Substitutions in an antibody Fv against a Brevibacillus helix-turn-helix protein

The starting design is an antibody Fv that sits against the helices and a connecting loop of a helix-turn-helix domain-containing protein from Brevibacillus.

Target, possibly one domain of the protein: MNLLTLVKRAQNNDESAMVEIIERFEPKIRKSLKFTDIGVRDDIHQEIIFRMIKAVKSYKLPKKSN

Starting design: VH: EVQLVESGGGLVQPGGSLRLSCAASGYTFSGYEIHWVRQAPGKGLEWIGGINPNDGGTIFSPKFKGRFTISADTSKNTAYLQMNSLRAEDTAVYYCARSGYLPNFIYWGQGTLVTVSS VL: DIQMTQSPSSLSASVGDRVTITCRASSSVEFFILHWYQQKPGKAPKLLIYSTSILASGVPSRFSGSRSGTDFTLTISSLQPEDFATYYCQQGSFSTDVVTFGQGTKVEIK

Binder residues are marked HC (heavy chain) or LC (light chain), unmarked residues are the target's, and numbering is sequential along each chain. All structures are computed, and every verdict on binding comes from a prediction of the interface, not a measurement.

In CDR-H3, HC Y101 and HC L102 rest against F50, HC N104 hydrogen-bonds to Q46, and HC R98 forms a salt bridge with D43. CDR-L1 covers E15, M18 and V19, while CDR-L2 and the framework residue LC Y50 meet D42 and H45. Each step alters the parent, meaning the best design so far, and is compared with it.

1. Problem: What do LC I54W and LC D97T do? Solution: The modelled interface improves, and both are kept. In CDR-L2, LC W54 retains the isoleucine's contacts with E26, H45 and I49 and also reaches I22. LC position 97 has no steady target contact before or after, so the broad indole ring is the likelier cause, though this step does not isolate it.

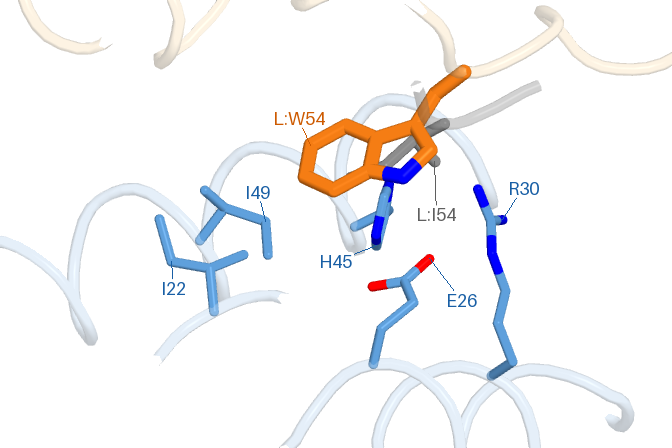
LC I54W beside I22, E26, R30, H45 and I49, with the old side chain gray, the new one orange and target residues blue. The close-ups each come from a single predicted structure, whose polar contacts are dashed; only those that persist from model to model count as bonds in the text.

2. Problem: How do HC G100D, HC I106V, LC F32W and LC Y50H fare together? Solution: They come out far behind in the prediction and are dropped. The variant cannot be placed reliably, so its contacts are unknown. In the parent, HC G100 grazes Q46, HC I106 meets D42 and D43, LC F32 covers E15 and V19, and LC Y50 hydrogen-bonds to H45. No single substitution can be blamed.

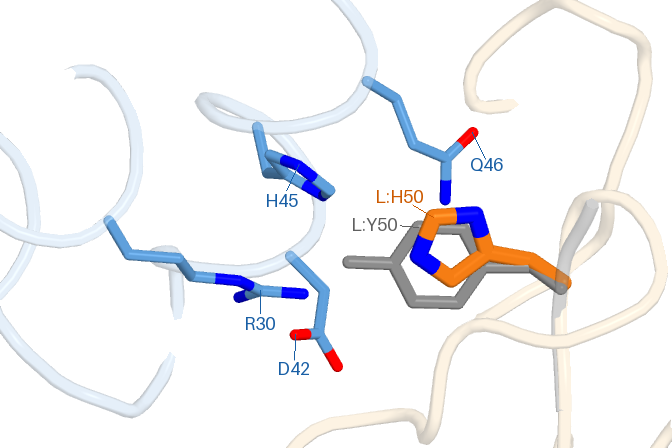
LC Y50H, overlaid on the parent's pose, near R30, D42, H45 and Q46.

3. Problem: What follows from LC Y50F with LC S57T? Solution: Predicted binding is weaker, and the parent stays. Lacking the hydroxyl, LC F50 touches H45 and Q46 but loses the H45 hydrogen bond and the D42 contact. HC Y101 also loses contact with Q46, and HC L102 its backbone bond to it. LC T57 preserves the serine's contacts, which points tentatively to LC F50 in this setting.

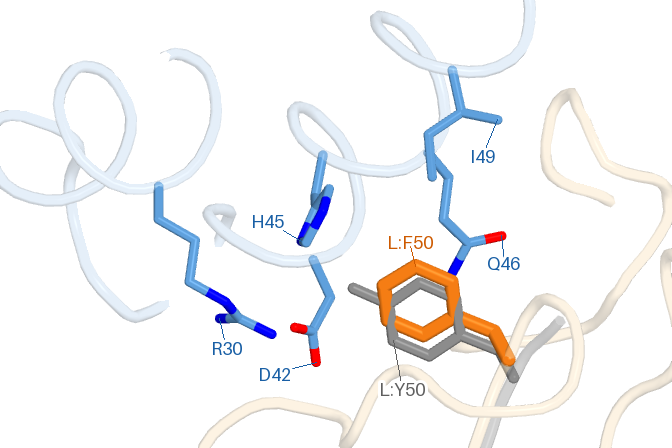
LC Y50F among R30, D42, H45, Q46 and I49.

4. Problem: What does LC E30S do alone? Solution: It comes out ahead in the prediction and is carried forward. The CDR-L1 glutamate only brushes E15, whereas serine hydrogen-bonds to it, plausibly replacing repulsion between like charges with a favorable pairing. Nearby, LC F32 gains M18 and I22, while LC F31 trades M18 and I53 for V19.

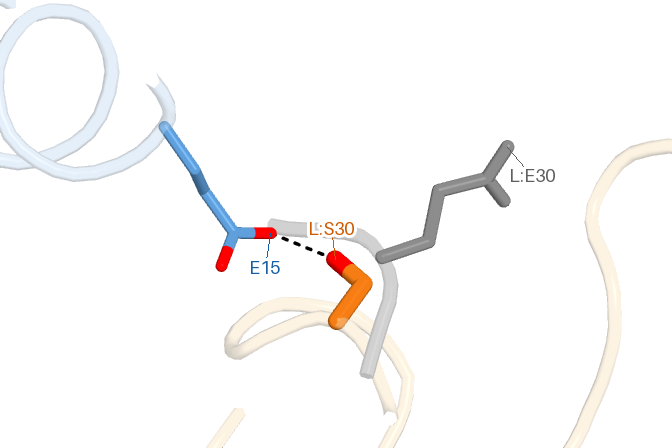
LC E30S next to E15.

5. Problem: What happens with HC N104S and LC Y50F? Solution: The modelled interface deteriorates sharply, so neither is kept. In the parent, HC N104 hydrogen-bonds to Q46 and LC Y50 to R30 and H45. Disturbing these neighboring bonds may be too much for this parent, but the variant has no dependable pose to confirm that.

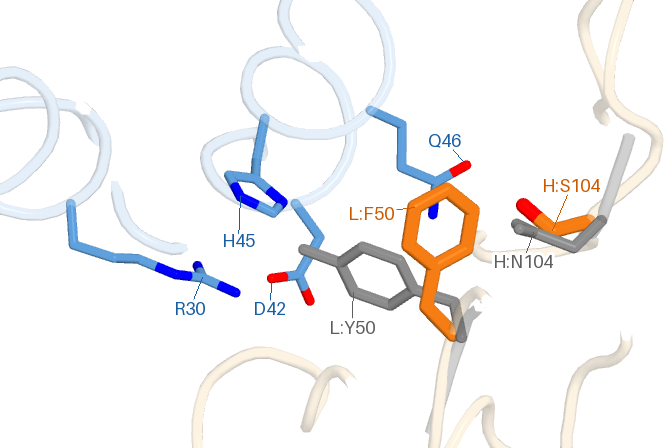
LC Y50F and HC N104S, overlaid on the parent's pose, near R30, D42, H45 and Q46.

6. Problem: How does LC S57T fare by itself? Solution: Predicted binding is about the same, and the parent is retained. Threonine keeps the backbone and side-chain hydrogen bonds to D42, although the contact with I38 lapses. Either small hydroxyl side chain seems to suit this aspartate.

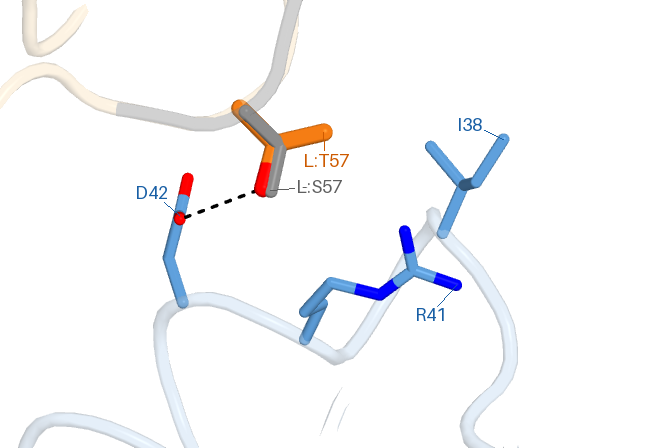
LC S57T beside I38, R41 and D42.

7. Problem: What comes of HC L102M with LC S30E? Solution: Predicted binding is much weaker, and both are discarded. Methionine keeps the leucine's contacts with Q46 and I49 but loses F50. The returning glutamate gives up the hydrogen bond to E15, and the salt bridge from LC R67 to E15 disappears. Step 4 suggests that the glutamate accounts for at least part of the loss.

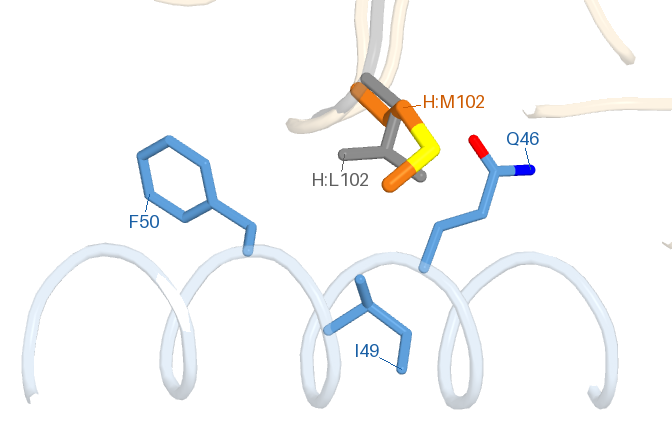
HC L102M against Q46, I49 and F50.

8. Problem: What do LC S53R and LC S57T do together? Solution: The pair comes out ahead in the prediction and joins the parent. LC S53 has no steady target contact, but the long, positive arginine reaches E23 and forms a salt bridge. LC T57 holds I38 and D42 as serine does. Since threonine alone is neutral on the same parent, the arginine probably supplies the gain.

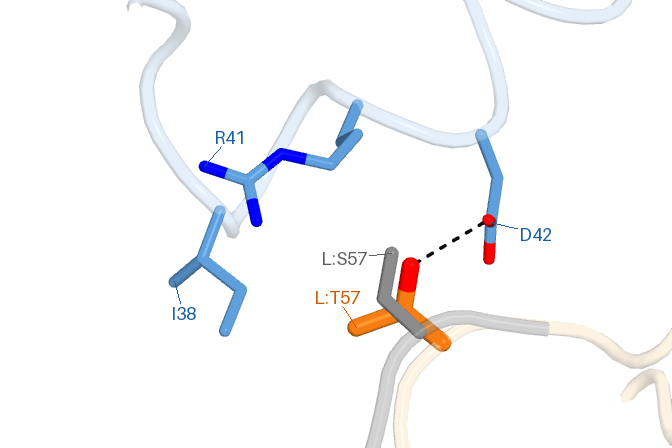
LC S57T with I38, R41 and D42.

9. Problem: What is the effect of HC Y107M and LC Y50R? Solution: The design falls far behind in the prediction and is set aside. The parent's HC Y107 hydrogen-bonds to the G39 backbone, and its LC Y50 lies along D42, H45 and Q46. Flexible chains may replace these rings poorly, though no trustworthy pose shows what they do.

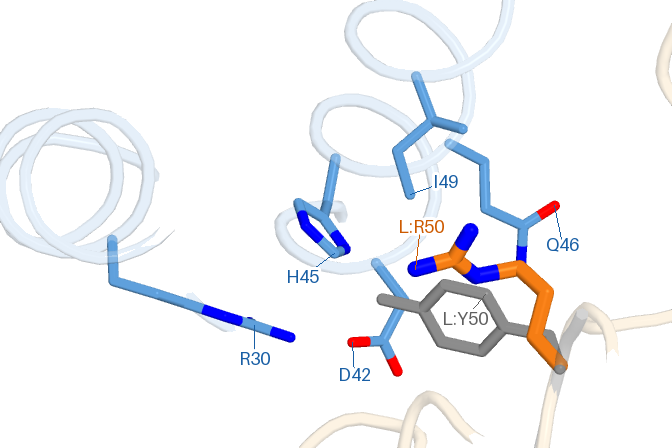
LC Y50R, overlaid on the parent's pose, near R30, D42, H45, Q46 and I49.

10. Problem: What happens with HC N104S and LC Y50F on the current parent? Solution: Predicted binding is stronger, and both are adopted. HC S104 keeps the hydrogen bond to Q46. LC F50 loses D42 and the H45 bond but lies against H45, Q46 and I49, while the backbones of HC Y101 and HC L102 gain bonds to Q46. The parent differs from that of step 5 only by LC R53 and LC T57, so extra anchoring at E23 may let the smaller side chains settle in.

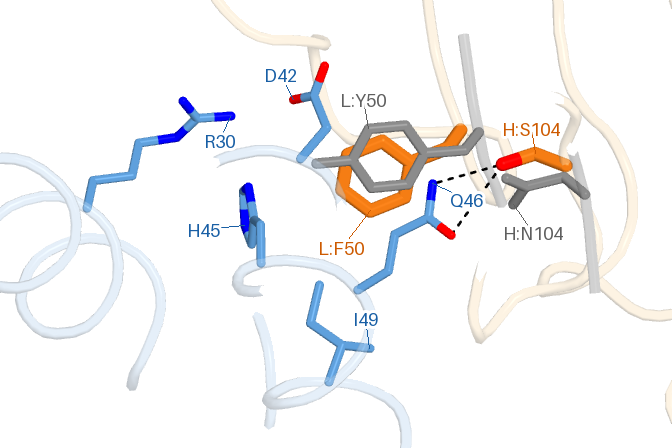
LC Y50F and HC N104S among R30, D42, H45, Q46 and I49.

11. Problem: What does LC W54I do alone? Solution: The modelled interface deteriorates greatly, so tryptophan stays. Its ring spans I22, E23, E26 and I49 and hydrogen-bonds to E23, whereas isoleucine touches only E26. Backbone bonds from CDR-H3 to Q46 and from LC F31 to E15 also vanish. This isolated reversal suggests that the indole helps seat the wider interface.

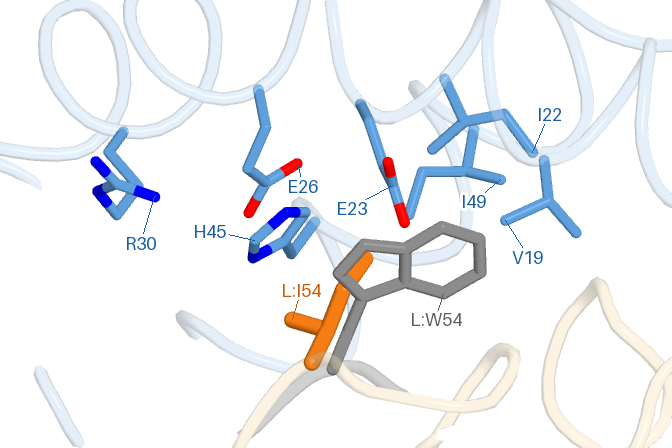
LC W54I beside I22, E23, E26, H45 and I49.

12. Problem: How do HC L102M and LC R53G fare? Solution: They come out far behind in the prediction, leaving the parent unchanged. Methionine still touches Q46, I49 and F50, but the backbone bond to Q46 is gone. Glycine removes the salt bridge to E23, a likely cost given step 8, although the two effects are not separated.

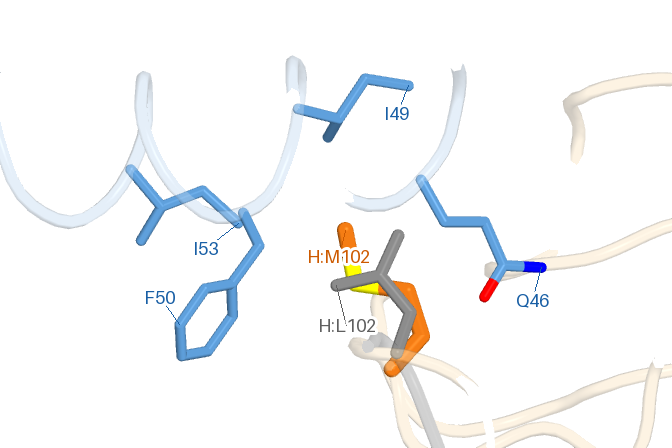
HC L102M near Q46, I49, F50 and I53.

13. Problem: What follows from HC L102F, LC F32N, LC R53S and LC W54I? Solution: Predicted binding is far weaker, and none is kept. The variant's placement is uncertain, but it lacks the arginine that pairs with E23, the tryptophan beside it, and the LC F32 ring that covers E15, M18, V19, I22 and I53. Those losses could mask any effect of HC F102.

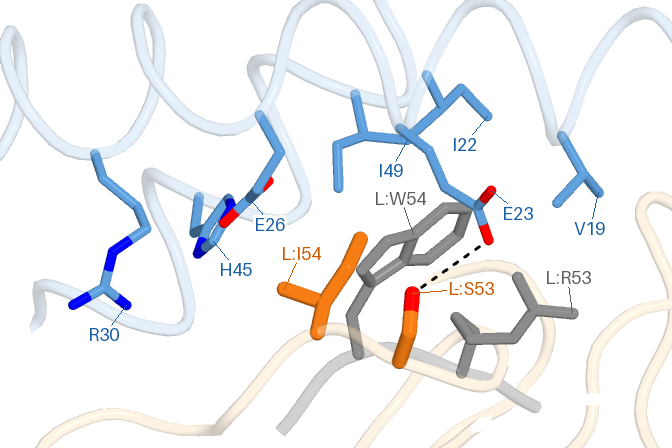
LC W54I and LC R53S, overlaid on the parent's pose, near V19, I22, E23, E26 and I49.

14. Problem: What comes of HC F29I, HC L102F, LC I33R and LC S93E? Solution: The modelled interface improves, and all four are carried forward. HC F102 keeps the leucine's contacts with Q46, I49 and F50 and extends to I53, so the larger ring may fill this hydrophobic patch better. The other positions have no steady target contact before or after, but indirect contributions cannot be excluded.

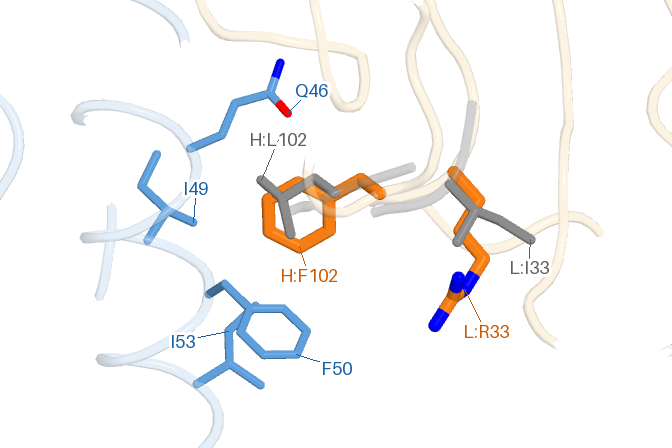
HC L102F and LC I33R, shown with Q46, I49, F50 and I53.

15. Problem: What do HC R98L and LC S30Y do? Solution: Predicted binding is much weaker, and the parent stands. Leucine abandons the salt bridge to D43, and tyrosine leans on E15 without the serine's hydrogen bond. HC Y32 picks up a bond to D43, apparently too little to compensate. Either substitution, or both, may be responsible.

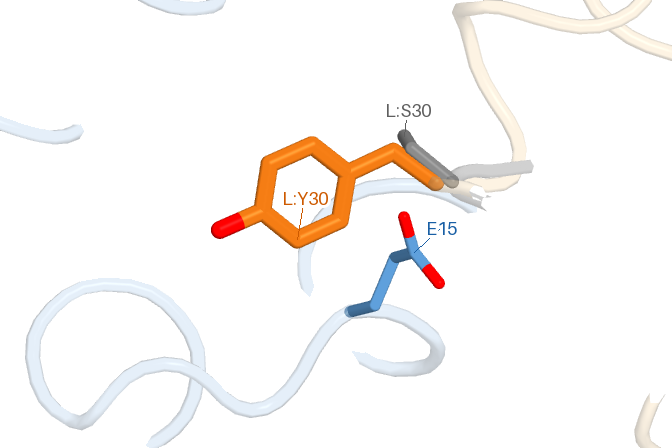
LC S30Y next to E15.

The best design overall comes from step 14 and is far ahead of the start in the prediction, with a confidently modelled interface. It carries HC F29I, HC L102F, HC N104S, LC E30S, LC I33R, LC Y50F, LC S53R, LC I54W, LC S57T, LC S93E and LC D97T.

Final design: VH: EVQLVESGGGLVQPGGSLRLSCAASGYTISGYEIHWVRQAPGKGLEWIGGINPNDGGTIFSPKFKGRFTISADTSKNTAYLQMNSLRAEDTAVYYCARSGYFPSFIYWGQGTLVTVSS VL: DIQMTQSPSSLSASVGDRVTITCRASSSVSFFRLHWYQQKPGKAPKLLIFSTRWLATGVPSRFSGSRSGTDFTLTISSLQPEDFATYYCQQGEFSTTVVTFGQGTKVEIK

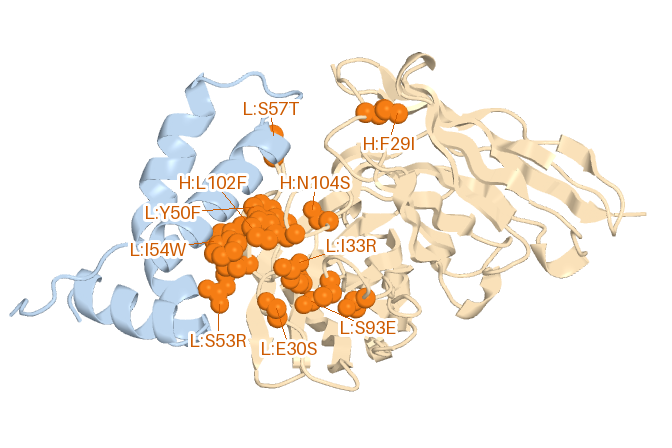
The whole final complex, with the target pale blue, the binder pale orange and side chains that differ from the start as orange spheres.

Against this target, the predictions favor aromatic rings over the hydrophobic faces of the helices. The best-supported case is LC W54, which spans I22 to I49 and bonds to E23. LC F32 covers M18, V19 and I22, while HC Y101 and HC F102 meet F50. The surrounding acidic residues are best matched with positive charges or small hydroxyl groups: LC R53 for E23, HC R98 for D43, LC S30 and LC R67 for E15, and serine or threonine at LC position 57 for D42. Q46 takes hydrogen bonds from HC S104 and the CDR-H3 backbone.

The predictions disfavor a glutamate facing E15 and an isoleucine in place of LC W54. Combinations that remove the salt bridges to E23 or D43, or put methionine at HC position 102, also fare poorly. LC position 50 does best with tyrosine or phenylalanine, though histidine and arginine appear only alongside other substitutions. LC F50 with HC S104 is favored only once LC R53 and LC T57 are present, so that pair has to be judged on the parent that will carry it.